The target was an ArnR1-like winged helix-turn-helix domain-containing protein from Sulfolobaceae.

Target sequence: MALFNKRKRDKYDIYHDILKACKNNVGGINKTRLMYSANLTFEVANKYLPLLEKCGLIIRKDNLYFITNKGEEVLQKLTRFKEIKGEMKEIVEKLKEELPH

Starting antibody Fv, with heavy (HC) and light (LC) chains each numbered sequentially: VH: QVQLQESGPGLVKPSETLSLTCTVSGGSNTEDYQWYGWIRQPPGKGLEWIGSINQNEYTYYNPSLKSRVTISVDTSKNQFSLKMNSMTAADTAVYYCARKDDNDYIKDDEPQVRLRDYWGQGTLVTVSS VL: QSALTQPPSVSGAPGQRVAISCTGSSADDDDFGVVHWYQQLPRTAPKLLIYGNEYRASGVPDRFSGSQSGTSASLVITGLQPEDEADYFCQSFDVDEDARVFGTGTKVTVL

Co-folded model of the target and the binder:
């Protein structure tokens, strides 16, 4: 697990953002628009979009990306995971205030 | 034509903060998906990426510089900026700003993203007492 | 983060073929990832030449080509011309660390 004291996304955050962007666009989303919505660089998109397609979480049809039913189930889990990470960060910050260095 | 121009001081004292601005002119900035970056090159040496920021203010920083670098964007002024704290002689370099545009491009049944870049001319920043 | 190693220089006569290697120390394709190539003409800013291992940027002649295999990438210039005399840098992006790393640079000399 990456350190919580940086604002860098881990791969689960990236998966979440991609699936969320696709879900928010029921009629499909093109690659450039998806990259903008999920804050992907060229390199990040080219790594993760094929992986999510291979796992059946998104599909590509007529140059548009769509979330699948499996993708929606995984998105719910990723959303919960993101919430849990946020709660953990809050606890860590409180402990830093109350405990010695 | 899209043009980028760096502006800021050419001389910085050791331990001081470098502040540079890049002004972008000659293009539309509302419909494109854009990344703004800072790159430096010590005289006679290679290129070092400092960091990048997009229109949503999402940032990437060079891990070796991250603790002392801040990049920001001001879309109302078509500008983005670099602040680098605690400058030393090792930071003497030509500093470039750059913009990368991401556009959809379809080639032979495969969607692709076509990258296009624009660079400023660079500005020499010397760190000297 | 591993440095990207390039030969310091390569040379060729007009019309010849030159190749520039870019090698990393990564044991995993994810670490080396996608490679870009930049051309820097004398006293000018760098310019994107090849992106995504193999795609030419706008306006780049087809005598420039790129490829990648494992932890090594290559830029090939065929039909070498005097205006190709420049410094060439590879760049990779470590997706896990969100880090861009330029190669050490290669000076191409046209004889």
């Amino acid at each position: 697990m990456a350190l919580f004291n940086k604002r860098k996304r881990d791969k689960y955050d990236i998966y979440h953002d991609i699936l969320k962007a696709c879900k928010n666009n029921v009629g499909g989303i093109n690659k450039t628009r998806l990259m903008y919505s999920a804050n992907l660089t060229f390199e990040v998109a080219n790594k993760y979009l094929p992986l999510l397609e291979k796992c059946g979480l998104i599909i590509r049809k007529d140059n548009l990306y769509f979330i699948t039913n499996k993708g929606e189930e995984v998105l719910q889990k990723l959303t919960r995971f993101k919430e849990i990470k946020g709660e953990m960060k809050e606890i860590v910050e409180k402990l830093k205030e109350e405990l010695p260095h | 034509q899209v043009q980028l121009q760096e502006s800021g001081p050419g001389l910085v004292k050791p331990s001081e903060t470098l502040s540079l601005t890049c002004t972008v002119s000659g293009g539309s900035n509302t419909e494109d998906y854009q990344w703004y970056g800072w790159i430096r090159q010590p005289p006679g040496k290679g290129l070092e990426w400092i960091g990048s920021i997009n229109q949503n203010e999402y940032t990437y920083y060079n891990p070796s510089l991250k603790s002392r670098v801040t990049i920001s964007v001001d879309t109302s002024k078509n500008q983005f900026s670099l602040k680098m704290n605690s400058m030393t002689a090792a930071d003497t370099a030509v500093y470039y700003c750059a913009r990368k545009d991401d556009n959809d491009y379809i080639k032979d049944d495969e969607p692709q993203v076509r990258l296009r870049d624009y660079w400023g001319q660079g500005t020499l920043v010397t760190v000297s007492s | 983060q591993s440095a990207l190693t390039q030969p310091p220089s390569v040379s060729g006569a007009p019309g010849q073929r030159v190749a520039i290697s870019c090698t990393g120390s990564s044991a995993d394709d994810d670490d080396f990832g996608v490679v870009h190539w930049y051309q820097q003409l004398p006293r000018t800013a760098p310019k994107l030449l090849i992106y995504g291992n193999e795609y030419r940027a706008s306006g780049v002649p087809d005598r420039f080509s790129g490829s990648q295999s494992g932890t090594s990438a290559s830029l090939v210039i065929t039909g070498l011309q005097p205006e190709d005399e420049a410094d060439y840098f590879c760049q990779s992006f470590d997706v896990d660390e969100d880090a861009r790393v330029f190669g050490t640079g290669t000076k191409v000399t046209v004889l």

All structures and binding outcomes described here were predicted by computation, not measured.

## Step 1: LC V95->E

LC V95, in CDR-L3, rested against the helical target residues V44, K47 and Y48. Its swap to glutamate ranked worse than the starting design, which remained the current lead. E95 formed a salt bridge with K47 but no longer reached V44 or Y48. In this setting, the charge pair apparently did not repay the lost packing.

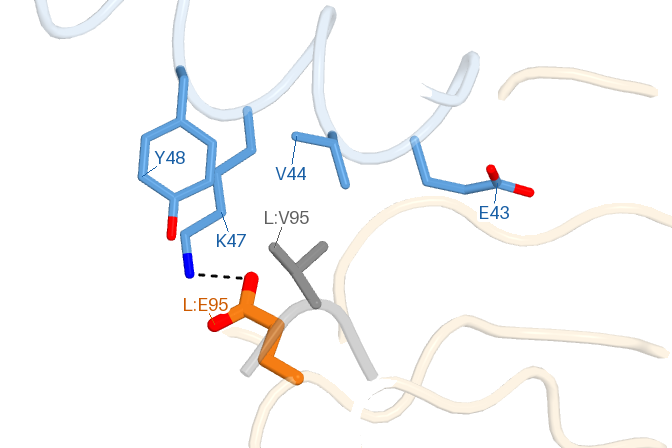
LC V95->E beside target E43, V44, K47 and Y48, with the old side chain gray, the new one orange and target residues blue. Dashes in these pictures mark polar contacts in a single prediction; the description keeps to bonds found in a majority of the models.

## Step 2: HC N56->Y and HC D104->Y

HC N56, in CDR-H2, lay against target Y36 and N39, hydrogen bonding to the backbone of the former and to the latter. HC D104, in CDR-H3, made a backbone hydrogen bond to target T32. Replacing both with tyrosine was strongly disfavored by the calculation, and no reliable complex emerged. Large rings may have crowded sites suited to short polar groups, though either swap could have been responsible.

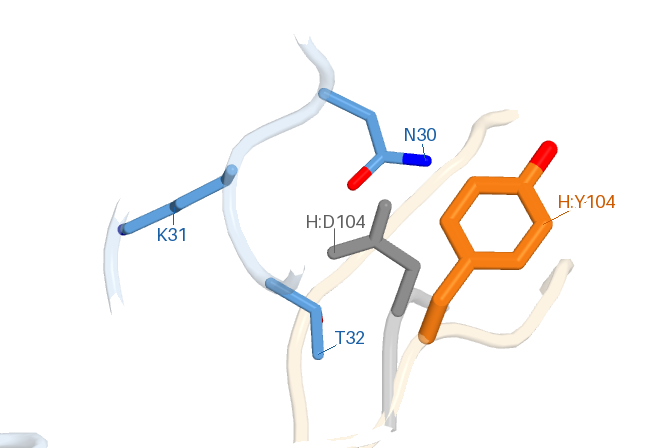
HC D104->Y near target N30, K31 and T32, with the variant overlaid on the earlier design's pose.

## Step 3: HC W35->G and LC V34->T

HC W35, in CDR-H1, contacted target T41, while LC V34, in CDR-L1, sat against target F42 and E43. The double swap ranked far worse, leaving the binding arrangement uncertain. Glycine removed an entire indole ring, and threonine put a hydroxyl in place of a methyl group. Both reduced nonpolar surface, a plausible cost that could not be divided between them.

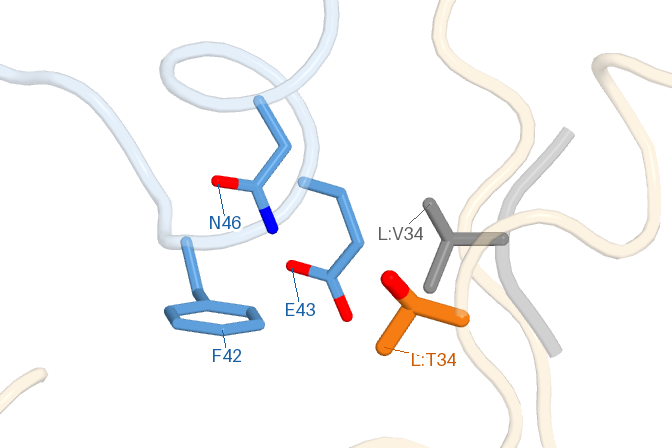
LC V34->T with target F42, E43 and N46.

## Step 4: HC N56->Q and LC D96->N

This step lengthened HC N56, the partner of target Y36 and N39, by a methylene group. It also neutralized LC D96 in CDR-L3, which had a salt bridge with target K47 and a backbone hydrogen bond to target K8. The combination was predicted to be highly deleterious and gave no dependable model. Conservative swaps can still matter: glutamine may have misplaced the amide, or asparagine may have been a poor substitute for the charge.

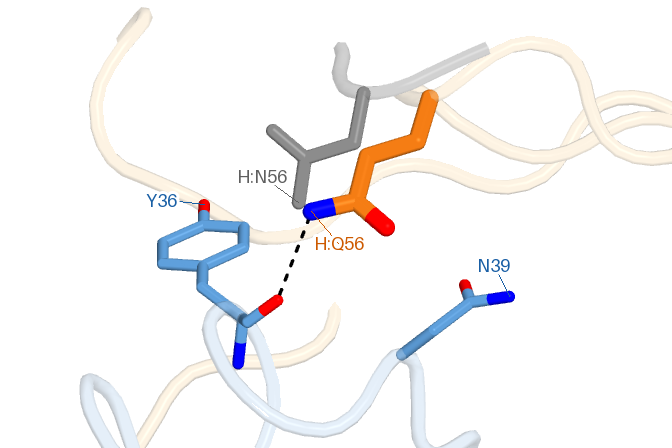
HC N56->Q with target Y36 and N39.

## Step 5: HC N56->M and LC R100->Y

Methionine replaced the HC N56 amide beside target Y36 and N39, and tyrosine replaced LC R100, a CDR-L3 residue salt-bridged to target E43. The variant ranked far below the current lead and could not be placed on the target with confidence. Methionine cannot reproduce an amide's hydrogen bonds, and tyrosine lacks arginine's positive charge. Either loss might have accounted for the result.

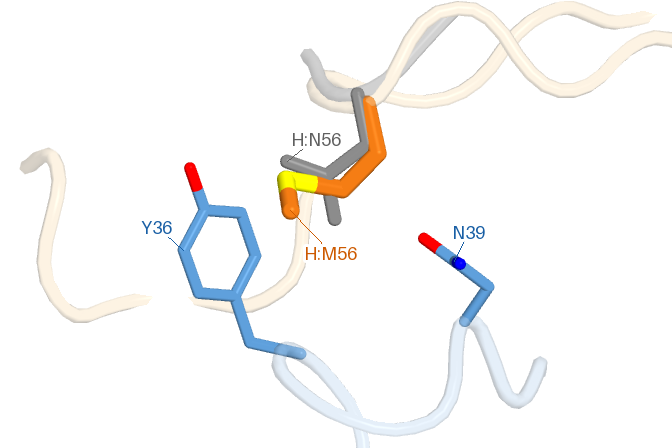
HC N56->M near target Y36 and N39, with the variant overlaid on the earlier design's pose.

## Step 6: HC Y58->T

HC Y58, in CDR-H2, hydrogen bonded to target R9 and lay against both R9 and N39, two loop residues. The calculation strongly disfavored threonine here, and its placement of the antibody was unreliable. Because this swap came alone, it implicated Y58 directly. Threonine kept a hydroxyl but probably lacked the ring's reach and broad surface.

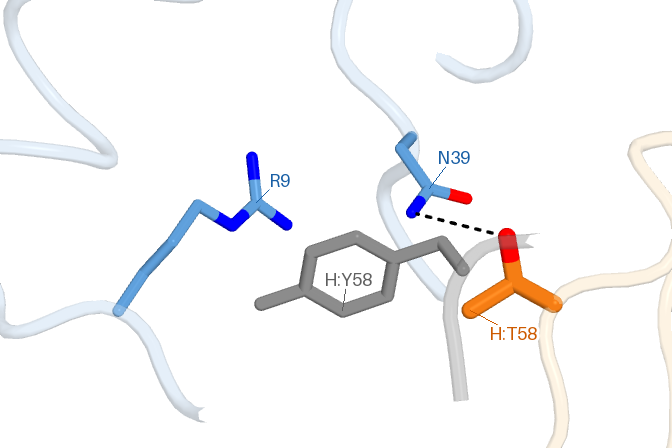
HC Y58->T with target R9 and N39.

## Step 7: HC Y58->N

The same tyrosine, against target R9 and N39, was next changed to asparagine. This too ranked far worse, with no trustworthy complex. Together, the two swaps suggested that hydrogen-bonding ability on a short side chain was insufficient at this position.

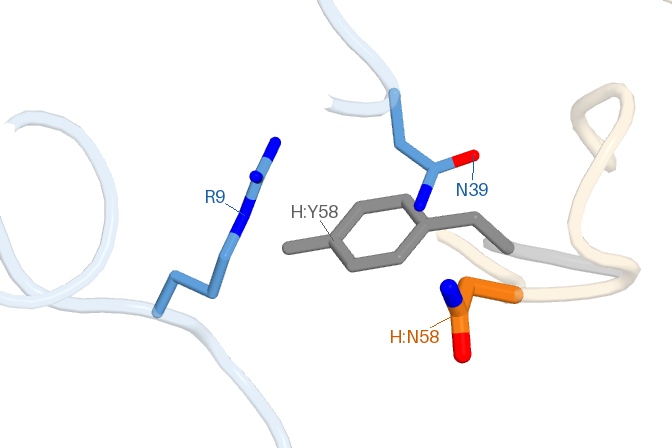
HC Y58->N near target R9 and N39, with the variant overlaid on the earlier design's pose.

## Step 8: LC G52->Q

LC G52, in CDR-L2, only grazed target F42. Introducing glutamine was predicted to be deleterious. Q52 did pack against F42, and LC F93 picked up target T41, but LC H36 lost its packing with F42 and LC V95 lost target Y48. The added side chain seemed to shift an existing fit, gaining contact at its neighbors' expense.

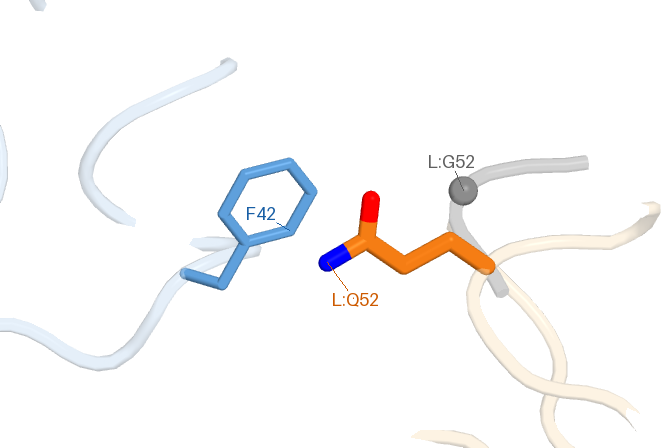
LC G52->Q with target F42.

## Step 9: HC P111->L

HC P111, in CDR-H3, had no consistent contact with the target. A swap to leucine was predicted to be roughly neutral and was not kept. L111 reached target K31 and N63, while HC D104 gained packing with K31 and a hydrogen bond to its backbone. These additions brought no clear benefit, perhaps because removing proline also made the loop more flexible.

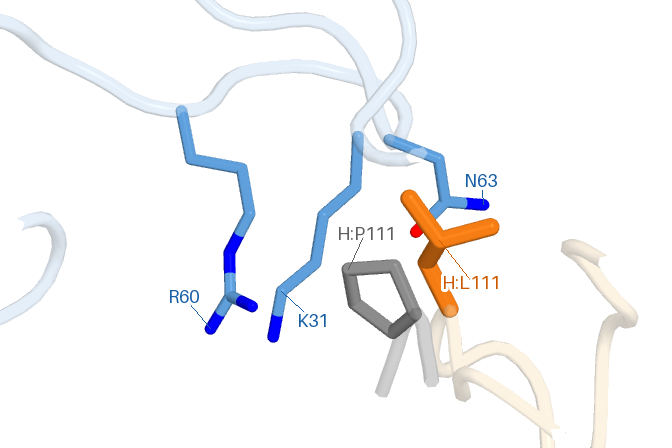
HC P111->L with target K31, R60 and N63.

## Step 10: HC Y33->V and HC Y58->H

HC Y33, in CDR-H1, leaned on target Y36, and HC Y58 engaged target R9 and N39. Exchanging them for valine and histidine ranked much worse, and the complex was poorly defined. Histidine's smaller ring may have fallen short, consistent with steps 6 and 7, but the simultaneous loss of the Y33 ring prevented a separate verdict.

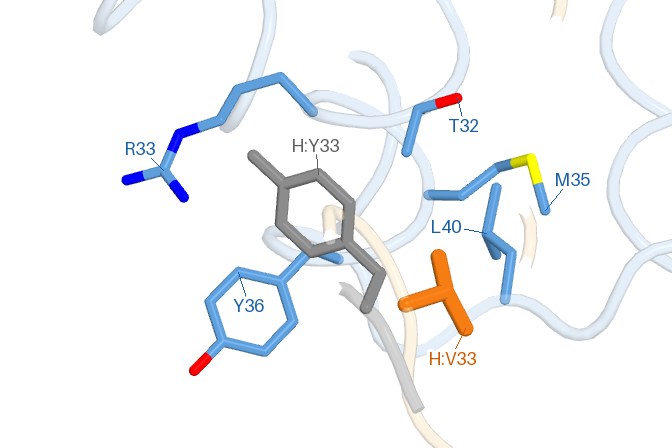
HC Y33->V near target T32, R33, M35, Y36 and L40, with the variant overlaid on the earlier design's pose.

## Step 11: HC N103->S

HC N103, in CDR-H3, made only glancing contact with target T32. The serine variant ranked better and became the current lead. S103 touched T32 just as lightly, so its contacts did not explain the gain. A smaller side chain may have let the loop settle more comfortably.

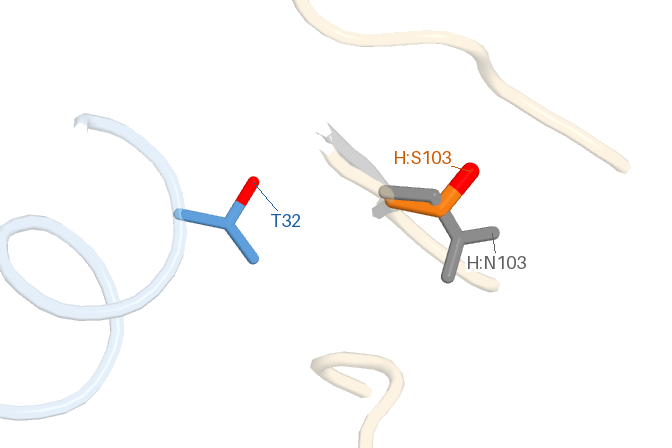
HC N103->S with target T32.

## Step 12: HC N56->Y and HC S103->Y

In the new lead, HC N56 still hydrogen bonded to target Y36 and N39, and HC S103 skimmed target T32. Tyrosine at both positions was strongly disfavored, with no convincing binding arrangement. Bulk at 103 may have hindered the loop. N56 had also been replaced in several other poorly ranked variants, which suggested a need for its short amide, although it was never changed alone.

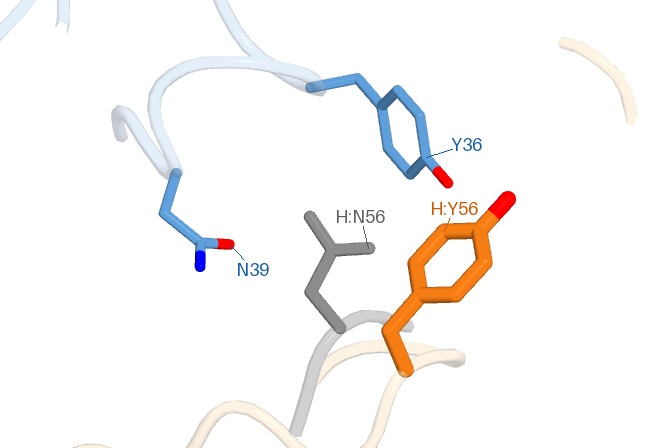
HC N56->Y with target Y36 and N39.

## Step 13: HC E110->M and LC F93->T

HC E110, in CDR-H3, formed a salt bridge with R60 on a target strand. LC F93, in CDR-L3, covered target E43 and V44. The paired swap was predicted to be severely deleterious, and the modelled complex was unreliable. Losing the charge pair, the aromatic packing or both could have been the cause.

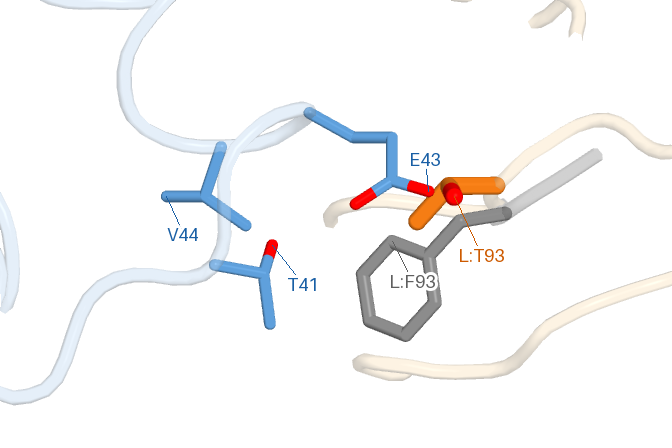
LC F93->T with target T41, E43 and V44.

## Step 14: LC G33->L

LC G33, in CDR-L1, made no lasting contact with the target. With leucine there, the design ranked worse. L33 also stayed clear of the target, yet contacts moved elsewhere. HC D102 gained target M35 and LC F93 gained T41, while LC V95 lost V44 and K47, and framework residue HC K66 lost a backbone hydrogen bond to target K6. The effect was probably indirect, since glycine permits loop conformations that leucine resists.

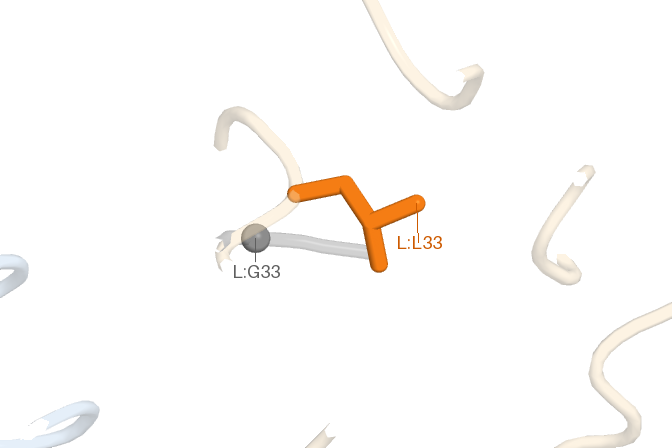
LC G33->L, with no target residue close enough to be drawn.

## Step 15: HC D102->L and LC V95->E

HC D102, in CDR-H3, only brushed target T32 and M35, while LC V95 packed against target V44, K47 and Y48. The calculation favored the double swap, and both changes joined S103 in the current lead.

L102 packed on target F42, a suitable nonpolar partner. E95 formed a salt bridge with K47 and, unlike in step 1, also hydrogen bonded to Y48 and kept packing against it. HC V113 gained contact with T32, although the backbone hydrogen bonds from HC K66 to K6 and from HC D104 to T32 were lost. Leucine may have outweighed a costly glutamate, or the altered CDR-H3 may have helped glutamate fit. Because L102 was never tested alone and step 1 lacked S103, the credit could not be assigned.

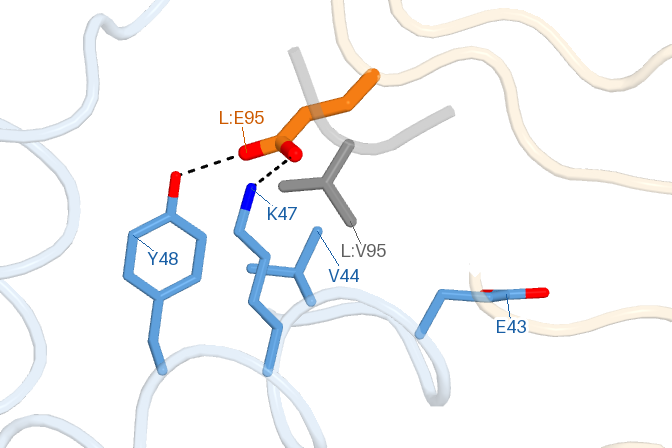
LC V95->E with target E43, V44, K47 and Y48.

## Step 16: HC K100->R

HC K100, in CDR-H3, had no persistent target contact. Arginine ranked about the same and was not carried forward. It came just within reach of target E43 without forming a salt bridge, so the swap apparently preserved the charge while adding little.

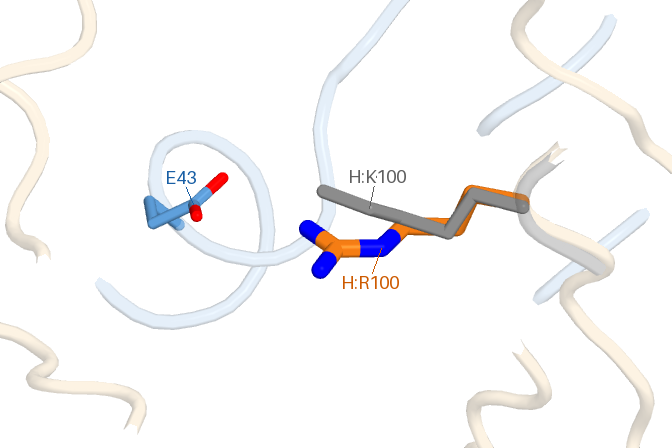
HC K100->R with target E43.

## The final design

The best design was that of step 15, carrying HC D102->L, HC N103->S and LC V95->E. It ranked far better than the start, and its interface was predicted with confidence.

Final sequence: VH: QVQLQESGPGLVKPSETLSLTCTVSGGSNTEDYQWYGWIRQPPGKGLEWIGSINQNEYTYYNPSLKSRVTISVDTSKNQFSLKMNSMTAADTAVYYCARKDLSDYIKDDEPQVRLRDYWGQGTLVTVSS VL: QSALTQPPSVSGAPGQRVAISCTGSSADDDDFGVVHWYQQLPRTAPKLLIYGNEYRASGVPDRFSGSQSGTSASLVITGLQPEDEADYFCQSFDEDEDARVFGTGTKVTVL

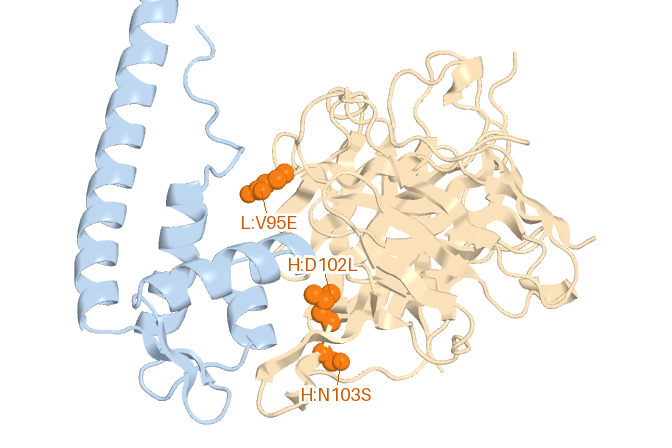
The final complex, with the target pale blue, the binder pale orange and side chains differing from the start as orange spheres.

## What the target asked of a binder

The predictions favored nonpolar and aromatic packing around target F42, supplied by HC L102, V113 and L115 and by LC V34, H36 and Y51. Nearby, HC W35 and Y60 covered target T41, and LC F93 covered E43 and V44. At target R9 and N39, the clearest preference was for tyrosine at HC 58 over short polar residues. The evidence for the short amide of HC N56 and the ring of HC Y33 beside target Y36 came only from paired swaps.

The favored design also matched charges, with LC R100 against target E43, HC E110 against R60 and LC E95 against K47. That last glutamate was favored only alongside HC L102 and S103, where it also engaged Y48. Serine was preferred to asparagine at HC 103.

The calculations argued against shrinking interface aromatics, replacing established polar partners, or putting bulky side chains at LC G33 and G52. New contacts alone did not ensure stronger predicted binding, particularly when they displaced existing packing.